# A nanobody against a DUF503 domain protein

The target is a DUF503 domain-containing protein from a Chloroflexota bacterium, with the sequence: MVVGTCELIFQLPENHSLKGKRQVSRSIVQQIRNRFNVSVAEVAALDRWQILSIGVTCATNDSRHANEVMSKVVDFAEDHNGGAVLHQHHIEILST

The binder is a 118-residue nanobody (VHH), which starts as: QVQLVESGGGLVQPGGSLRLSCVASGFTSSSGSMNWFRQAPGKEREFVAGVFRSSGNKYYADSVKGRFTVSRDDAKNTVYLQMNSLKPEDTGVYYCKRYDRELNMALWGQGTQVTVSS

The two are predicted to dock like this:
């Protein structure tokens, strides 16, 4: 079994509240979930209103496919225009 | 070495215009998403305008729509910000930002000062 993972770190330069952050987070999570066959959630920095950490995972039998899916998720995140700006990402592909 | 260098800032009267440039150098990948931000003293950095990496679509903060135009020259790795009908509230340091897929992180330029006052 191959597991692909991606952590996306966004900055929210115009956000001034946890309510505003939750709205942006829900939007990004739903857009990723709707577009890609992946599991996705906010995974860290829950007390920070100007930083958003989104975790993405997939399970497959092909490490090339896992890497392609995660790379396309990063492409989507880089082009995002919903009040969040991609700052950093990290992809890991794990064979189990 | 990867760099972003902004230029074209200056002092201008209200209603005036400026054109900012951001030149990216040392990047090995093709064009990426390029964005403009600004920061007034004592305030947080705010988004101004951007160009999407894949589609080339442009988007703007509400405060600048109709006054500012972003454009990109991929052959020169340069993004431009045409600022028209400038207001005193547009005063600040203007930064460009580009995401680097080799470093897996955003890079920022040093900024260029824009001052709008009579």
């Amino acid at each position: 079994m191959v597991v692909g993972t991606c952590e996306l770190i966004f900055q929210l330069p115009e956000n001034h509240s946890l309510k505003g952050k939750r709205q942006v987070s829900r939007s990004i999570v739903q857009q990723i979930r709707n577009r890609f066959n992946v599991s996705v959630a906010e995974v860290a920095a829950l007390d920070r209103w100007q930083i958003l950490s989104i975790g993405v995972t997939c399970a497959t039998n092909d490490s090339r496919h896992a890497n392609e899916v995660m790379s396309k998720v990063v492409d989507f995140a880089e082009d995002h225009n919903g009040g969040a700006v991609l700052h950093q990402h990290h992809i890991e592909i794990l064979s189990t | 070495q990867v760099q972003l260098v902004e230029s074209g800032g200056g002092l201008v009267q209200p209603g005036g215009s400026l054109r900012l440039s951001c030149v990216a150098s040392g990047f090995t990948s093709s064009s990426g998403s390029m964005n403009w931000f600004r920061q007034a003293p004592g305030k947080e950095r705010e988004f101004v305008a951007g160009v999407f990496r894949s589609s080339g679509n442009k988007y703007y903060a509400d405060s600048v729509k109709g006054r500012f135009t972003v454009s990109r020259d991929d052959a020169k790795n340069t993004v431009y910000l045409q600022m028209n009908s400038l207001k005193p509230e547009d005063t600040g340091v203007y930064y460009c930002k580009r995401y680097d897929r080799e470093l897996n992180m955003a890079l920022w330029g040093q900024g260029t000062q824009v001052t709008v006052s009579s």

The site on the target joins a helix bearing Ser71, Val74, Asp75, Glu78 and Asp79, a loop from His80 to Gly83, and a strand from Val85 to His89, with Pro13 and Glu14 nearby. At the start, the binder's CDR1 and CDR2 face the acidic end of the helix and the loop, while CDR3 runs along the strand and reaches across to the helix. Numbering is sequential along each chain and follows no antibody scheme.

Every structure and every verdict on binding here comes from computation, not measurement. Each variant is compared with the baseline, the best design so far, and its mutations are kept only if it improves on that design.

## 1. F52S, R101S and M105T

Bearing these three substitutions, the binder is predicted to bind less strongly. In the starting design, Phe52 of CDR2 rests against target Asp79, His80 and Asn81. In CDR3, Arg101 forms salt bridges with target Asp75 and Glu78 and touches Val74, while Met105 lies against target Gln88. All three replacements are shorter, and the variant cannot be placed reliably on the target. Lost reach and lost charge are plausible causes, but no single mutation can be blamed.

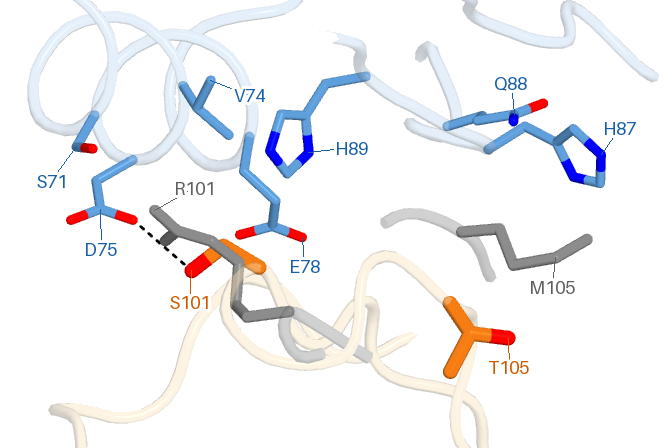
R101S and M105T near target Asp75, Glu78 and Gln88, with old side chains gray, new ones orange and target residues blue. Here and below, any dashes link polar atoms that lie close in one sampled model; a bond that most other predictions lack is treated as absent in the text.

## 2. S54P

The binding outlook for S54P is positive, with a plain predicted gain. Ser54 in CDR2 hydrogen-bonds to target Asp79 through both backbone and side chain. Proline, with neither a backbone NH nor a hydroxyl, simply rests against that aspartate. Its neighbors compensate: binder Arg53 gains a backbone-to-backbone hydrogen bond with Asp79, Ser55 bonds to Asp79, and Ser33 adds a bond to target Glu78. The ring may hold the loop in a shape that suits these contacts. S54P enters the baseline.

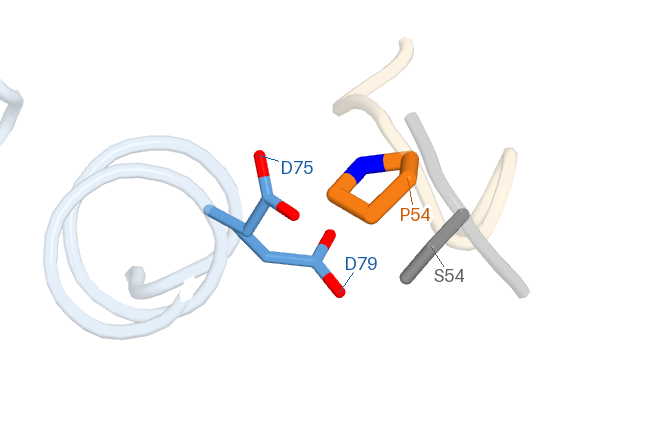
S54P beside target Asp75 and Asp79.

## 3. R101D

In the R101D variant, the binder's predicted hold on the target is much weaker. Baseline Arg101 hydrogen-bonds to target Ser71, lies against Val74, and pairs with Asp75 and Glu78. Aspartate is short and would bring negative charge toward those two carboxylates. No dependable binding geometry emerges, as would be expected if attraction has turned to repulsion.

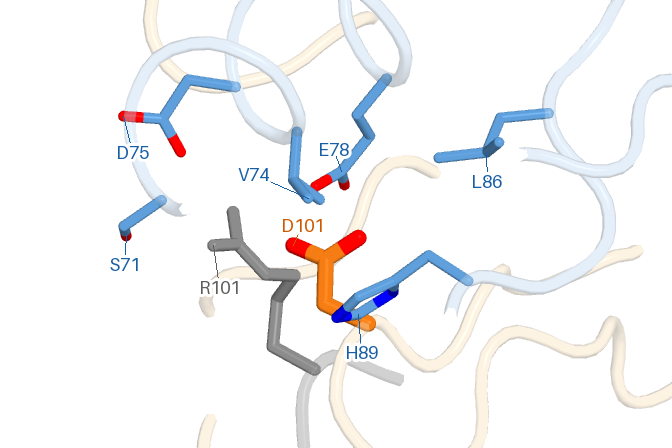
R101D, superposed on the baseline pose, with target Ser71, Val74, Asp75 and Glu78.

## 4. Y99Q

The computed effect of Y99Q is unfavorable for binding. Tyr99 in CDR3 spans helix and strand, contacting target Glu78 and Leu86 through His89, and it hydrogen-bonds to both the backbone and side chain of His89. Glutamine can make hydrogen bonds but lacks the broad, rigid ring. The variant's placement is uncertain, suggesting that polarity alone does not replace tyrosine's shape.

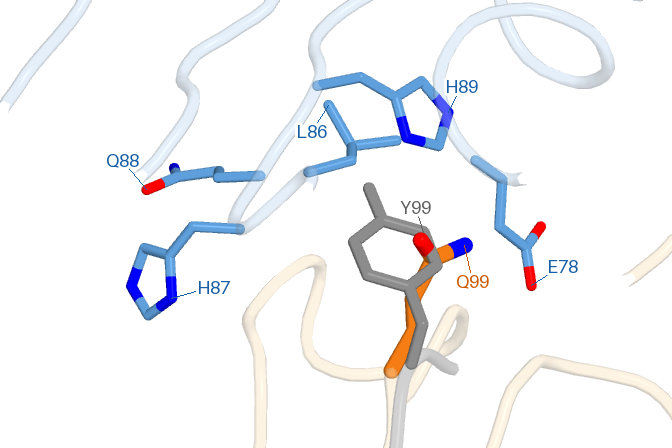
Y99Q, superposed on the baseline pose, with target Glu78 and Leu86 through His89.

## 5. M105N

With M105N, the binder is expected to bind less strongly. Met105 in CDR3 has only target Gln88 as a partner. Asparagine is shorter and more polar, and the prediction no longer settles on a clear complex. Methionine may shield that part of the strand or support its own loop, but so modest a contact does not fully explain the loss.

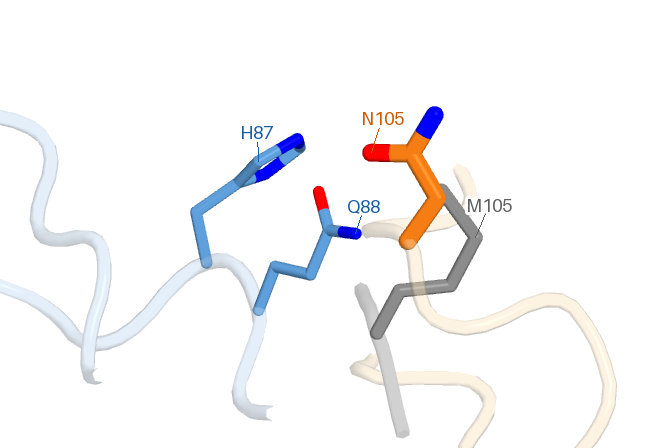
M105N, superposed on the baseline pose, with target His87 and Gln88.

## 6. S33A and Y99E

The predicted outlook for S33A with Y99E is strongly negative. Ser33 in CDR1 touches target Glu78 and hydrogen-bonds to it through backbone and side chain, and alanine removes the hydroxyl. Glutamate at binder position 99 gives up the aromatic contacts along the strand and would put a like charge near the same Glu78. Either change could account for the lack of a well-defined complex.

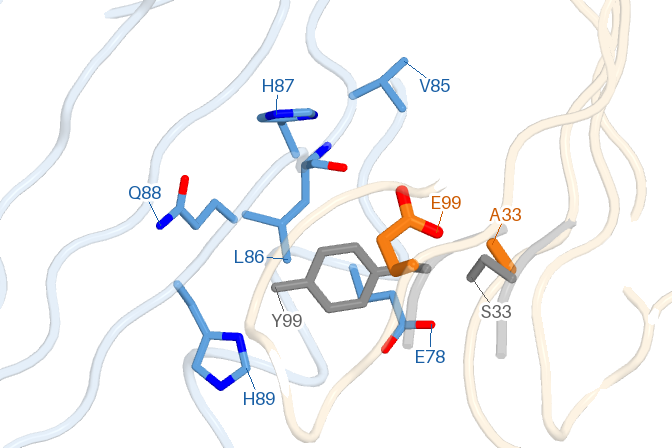
Y99E and S33A, superposed on the baseline pose, with target Glu78, Leu86 and His89.

## 7. R101V and N104Y

In the variant combining R101V and N104Y, the modelled hold is much weaker. Valine cannot reproduce arginine's salt bridges to the target helix. Asn104 in CDR3 sits against target His89, bonding to it both backbone to backbone and through a side chain, and a bulky tyrosine might disturb that fit. Both of these CDR3 attachments change at once, and no reliable structure of the complex is available to separate their effects.

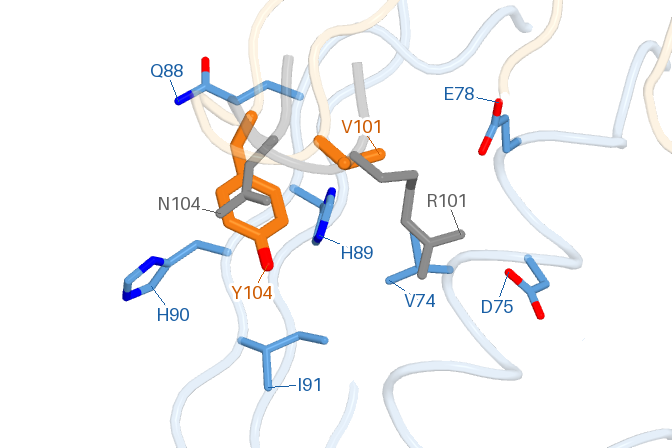
N104Y and R101V, superposed on the baseline pose, with target Asp75, Glu78 and His89.

## 8. R101T

R101T is computed to be highly unfavorable for binding. Threonine offers a hydroxyl, but it is neutral and probably too short to span target Ser71, Asp75 and Glu78 as arginine does. The binder's position becomes uncertain. Since this single mutation adds no negative charge, it suggests that losing arginine is costly even without the repulsion expected from aspartate.

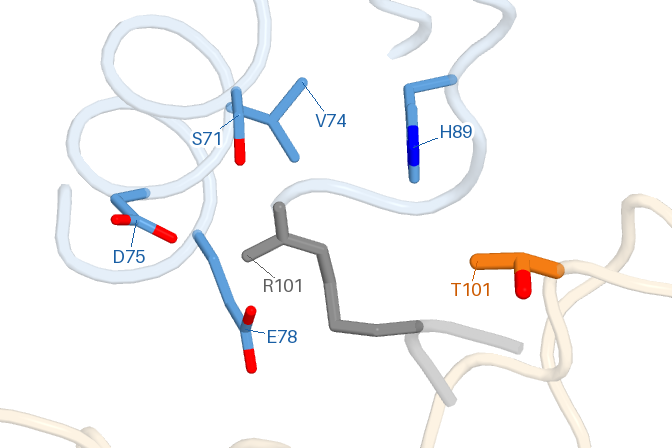
R101T, superposed on the baseline pose, with target Ser71, Val74, Asp75 and Glu78.

## 9. P54K

Bearing P54K, the binder is predicted to bind with about the same strength. Where proline touches target Asp79, lysine reaches to Asp75 and forms a salt bridge. Meanwhile, binder Arg53 loses its backbone-to-backbone bond with Asp79, and binder Lys97 loses a hydrogen bond to target Gln11. The gain and losses appear to cancel, so a new ion pair need not improve an interface. Proline stays in the baseline.

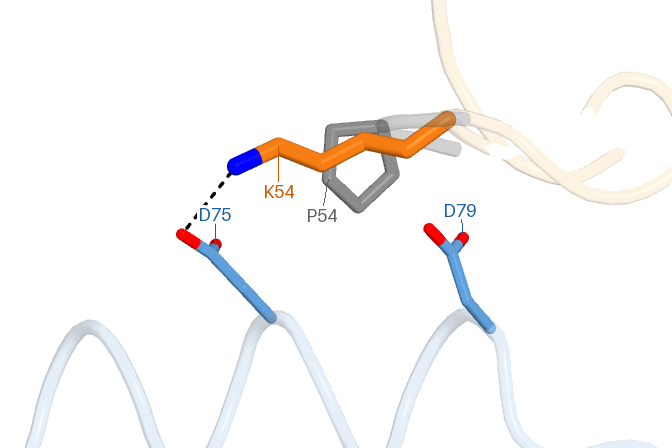
P54K beside target Asp75 and Asp79.

## 10. K97F and R101I

The computed outlook for K97F with R101I is sharply negative. Lys97 in CDR3 donates hydrogen bonds to target Gln11 and the backbone of Leu86, which a phenylalanine side chain cannot do. Isoleucine at binder position 101 might suit target Val74, but it offers nothing to Asp75 or Glu78. No trustworthy placement results. The arginine loss alone could explain this, leaving the effect of K97F unknown.

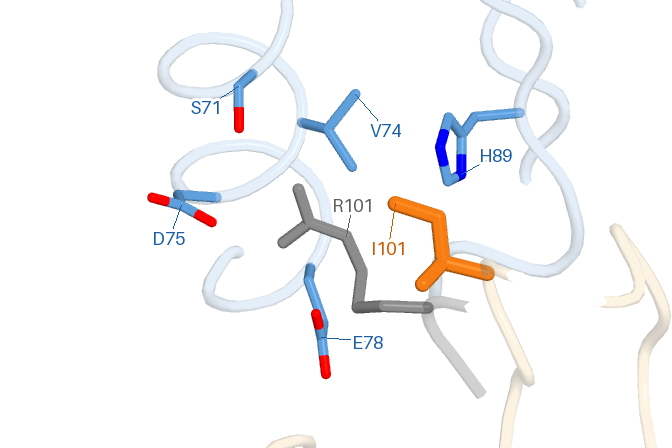
R101I, superposed on the baseline pose, with target Val74, Asp75 and Glu78.

## 11. Y59D and Y99Q

With Y59D and Y99Q together, the binder's expected hold is far weaker. Tyr59 in CDR2 lies against target Asn81, and aspartate trades its ring for a small charged group. Glutamine again removes the ring that links target Glu78 to the strand, and the complex is poorly defined. Y99Q alone gives a smaller loss against the same baseline, so Y59D probably adds a cost of its own.

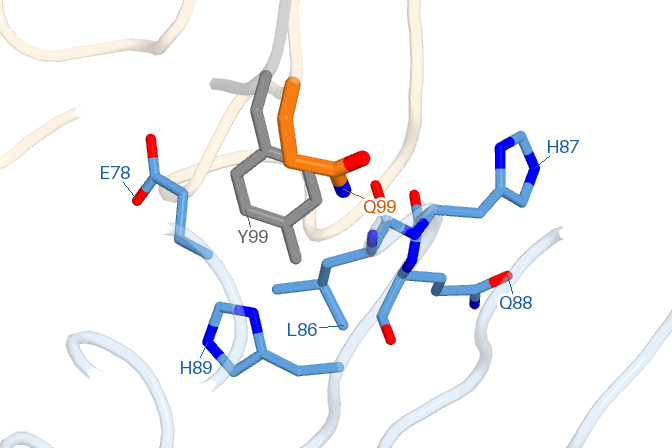
Y99Q, superposed on the baseline pose, with target Glu78, Leu86 and His89.

## 12. P54A and Y59F

The predicted effect of P54A with Y59F is very unfavorable. Alanine removes the proline ring beside target Asp79 and may loosen CDR2. Phenylalanine keeps the ring that meets target Asn81 and drops only a hydroxyl, for which no bond to the target is seen. Yet the variant finds no convincing position. The baseline contacts do not explain so large a loss from such modest changes.

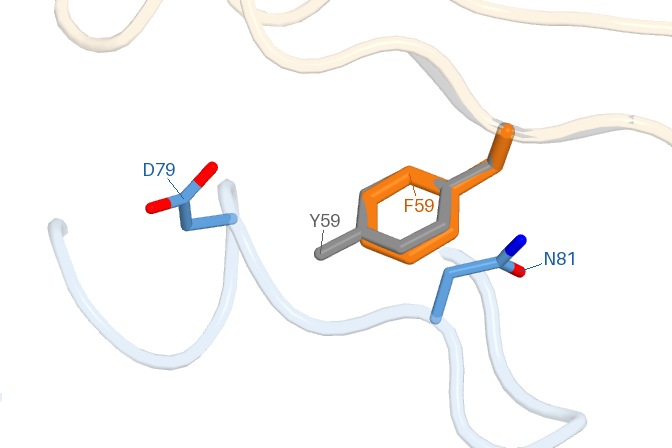
Y59F, superposed on the baseline pose, with target Asp79 and Asn81.

## 13. Y59W and R101S

Carrying Y59W and R101S, the binder is predicted to bind much less strongly. Tryptophan would place a larger ring by target Asn81, while serine forfeits the salt bridges to target Asp75 and Glu78. The binding mode is left unresolved. The result resembles that of the similar R101T mutation alone, so it says little about tryptophan at position 59.

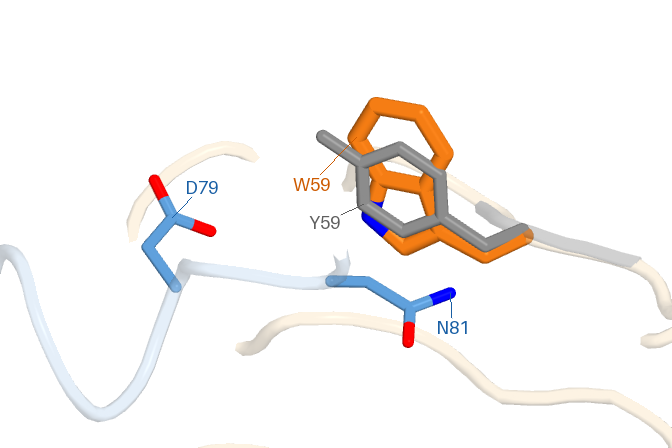
Y59W, superposed on the baseline pose, with target Asp79 and Asn81.

## 14. G32F and R101K

The modelled outlook for G32F with R101K is strongly negative. Gly32 in CDR1 only grazes target Glu78, and phenylalanine adds bulk while restricting the backbone. Lysine keeps the positive charge at binder position 101 but lacks the wide guanidinium group that can engage several partners. The variant has no secure placement. Charge alone may be insufficient, although G32F could equally be responsible.

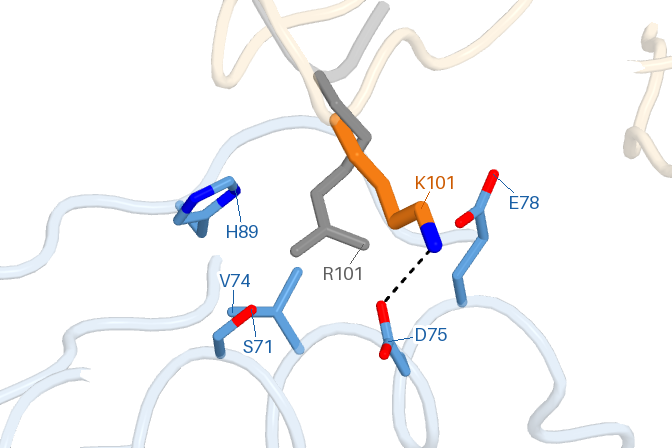
R101K near target Ser71, Asp75 and Glu78.

## 15. P54G, L103R and N104S

In this triple variant, the predicted hold is weaker. Glycine removes the proline's contact with target Asp79 and makes CDR2 more flexible. Leu103 in CDR3 has no persistent target partner, so arginine there has an unclear role. Serine shortens the side chain with which binder Asn104 meets target His89. The geometry is too uncertain to show which change matters, and the baseline still carries only S54P.

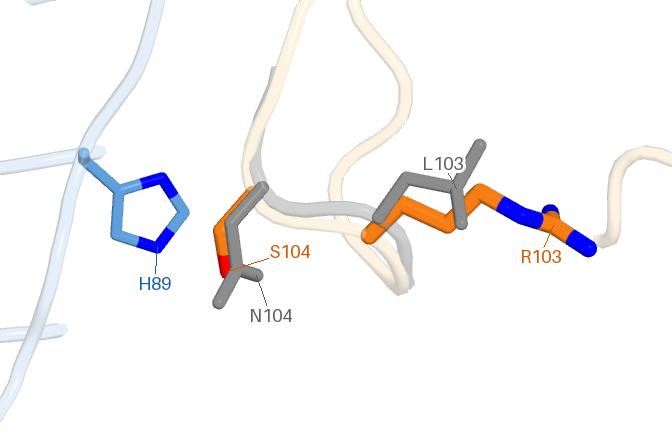
N104S and L103R near target His89.

## 16. F52E and K97R

F52E with K97R is computed to be highly favorable for binding. Baseline Phe52 rests against target Val85. Glutamate instead lies by target Asp79 and Asn81 and hydrogen-bonds to the backbone of Asn81 and Gly82. Backbone NH groups are good partners for a carboxylate, which may outweigh the like charge of Asp79 nearby. Arg97 keeps lysine's bond to the target Leu86 backbone, loses the one to Gln11, and now contacts Val85.

Binder Ser33 exchanges its earlier contacts with target Glu78 for bonds to that residue's backbone and to Asn81, and framework Phe47 comes against target Glu14. The binder seems to reseat itself, though the credit cannot be divided between the mutations. Both enter the baseline.

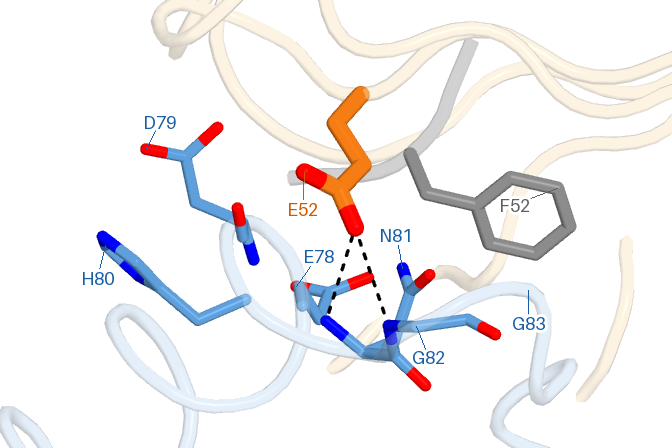
F52E, with the earlier binder superposed on the new pose, beside target Asp79, Asn81 and Gly82.

## 17. R53G, P54W and E102D

Bearing these three substitutions, the binder is predicted to bind more strongly. Arg53 in CDR2 by now holds target Asp79 only through its backbone, a bond that glycine preserves. Trp54 lies against target Asp79 and His80 and, unlike proline, hydrogen-bonds to Asp79 through both backbone and side chain. Neither glutamate nor aspartate at CDR3 position 102 keeps a target contact.

Binder Ser33 gains bonds to target Glu78 and Asp79, and binder Glu52 is no longer close to the charge of Asp79, although Ser55 loses its bonds to that residue. Glycine may give the loop freedom to seat the indole, but no mutation is isolated. All three are carried forward.

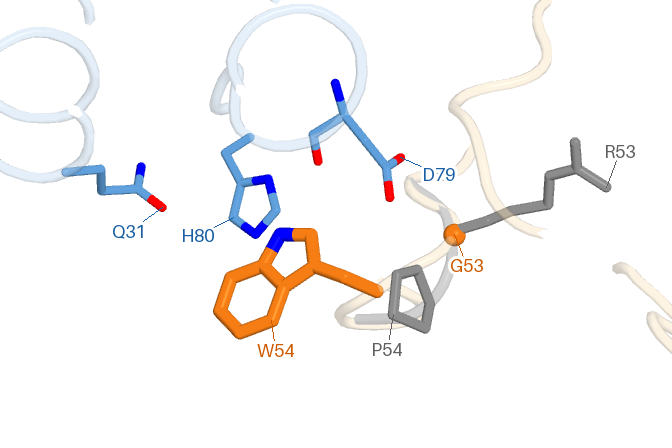
P54W and R53G, with the earlier binder superposed on the new pose, beside target Gln31, Asp79 and His80.

## 18. G53R, W54S and R97K

The predicted outlook for G53R, W54S and R97K is sharply negative. All three restore starting residues. Arg53 keeps the backbone bond to target Asp79, and Lys97 keeps the contacts with target Val85 and Leu86. Ser54 still hydrogen-bonds to Asp79 but gives up tryptophan's broad contact with Asp79 and His80, while binder Arg101 loses touch with target His89. With hydrogen bonding largely preserved, the smaller contact surface is a plausible cause, though the three changes cannot be separated.

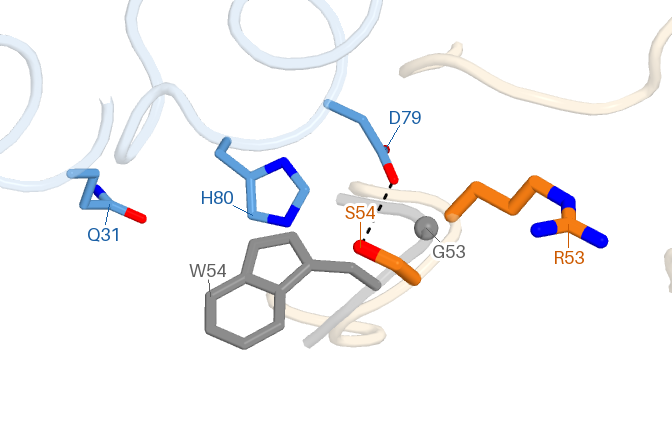
W54S and G53R near target Gln31, Asp79 and His80.

## 19. N57Y and M105V

In the variant with N57Y and M105V, the computed hold is much weaker. Neither position 57 in CDR2 nor position 105 in CDR3 has a lasting target contact in this baseline or in the variant, so direct contacts do not explain the result. Binder Ser33, however, loses hydrogen bonds to target Glu78 and Asp79. A bulky ring or a β-branched valine may alter loop shape and act from a distance. Neither mutation is kept.

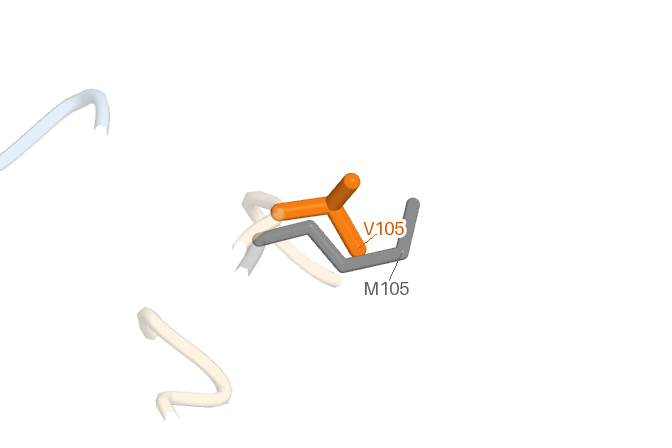
M105V, with no target residue close enough to be drawn.

## The resulting design

The best design overall is variant 17, with the sequence: QVQLVESGGGLVQPGGSLRLSCVASGFTSSSGSMNWFRQAPGKEREFVAGVEGWSGNKYYADSVKGRFTVSRDDAKNTVYLQMNSLKPEDTGVYYCRRYDRDLNMALWGQGTQVTVSS

It differs from the start by F52E, R53G, S54W, K97R and E102D. It is predicted to bind far better than the starting design, and its interface is modelled with confidence.

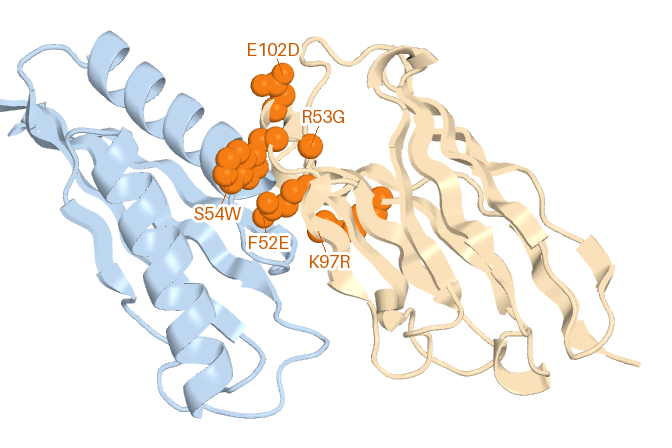
The whole final complex, with the target pale blue, the binder pale orange and the side chains that differ from the start as orange spheres.

## What this target wants from a binder

On the target's helix and strand, the predictions favor keeping the core of CDR3. Binder position 101 calls for the length and positive charge of arginine, which lies along target Ser71, Val74 and His89 and pairs with Asp75. Position 99 calls for tyrosine, whose ring and hydroxyl connect target Glu78 to the strand. Asn104 supplies hydrogen bonds to target His89, and Arg97 a long donor side chain that passes target Val85 to reach the Leu86 backbone.

Around target Glu78 through Gly83, the predictions favor a close fit rich in backbone hydrogen bonds. The preferred combination is a small hydroxyl at binder position 33, a carboxylate at 52 facing the loop backbone, glycine at 53, tryptophan at 54 against target Asp79 and His80, and tyrosine at 59 over target Gly82 and Gly83. Most of this support comes from grouped mutations, so it applies to the set more than to any member. The binder's framework extends the interface, with Phe47 against target Pro13, Glu14 and Val85.

The predictions disfavor short or acidic residues at binder position 101, loss of the ring at 99, and the replacements tried for Met105. They also caution against assuming that another salt bridge to the acidic helix will help, or that a residue without target contacts is free to change.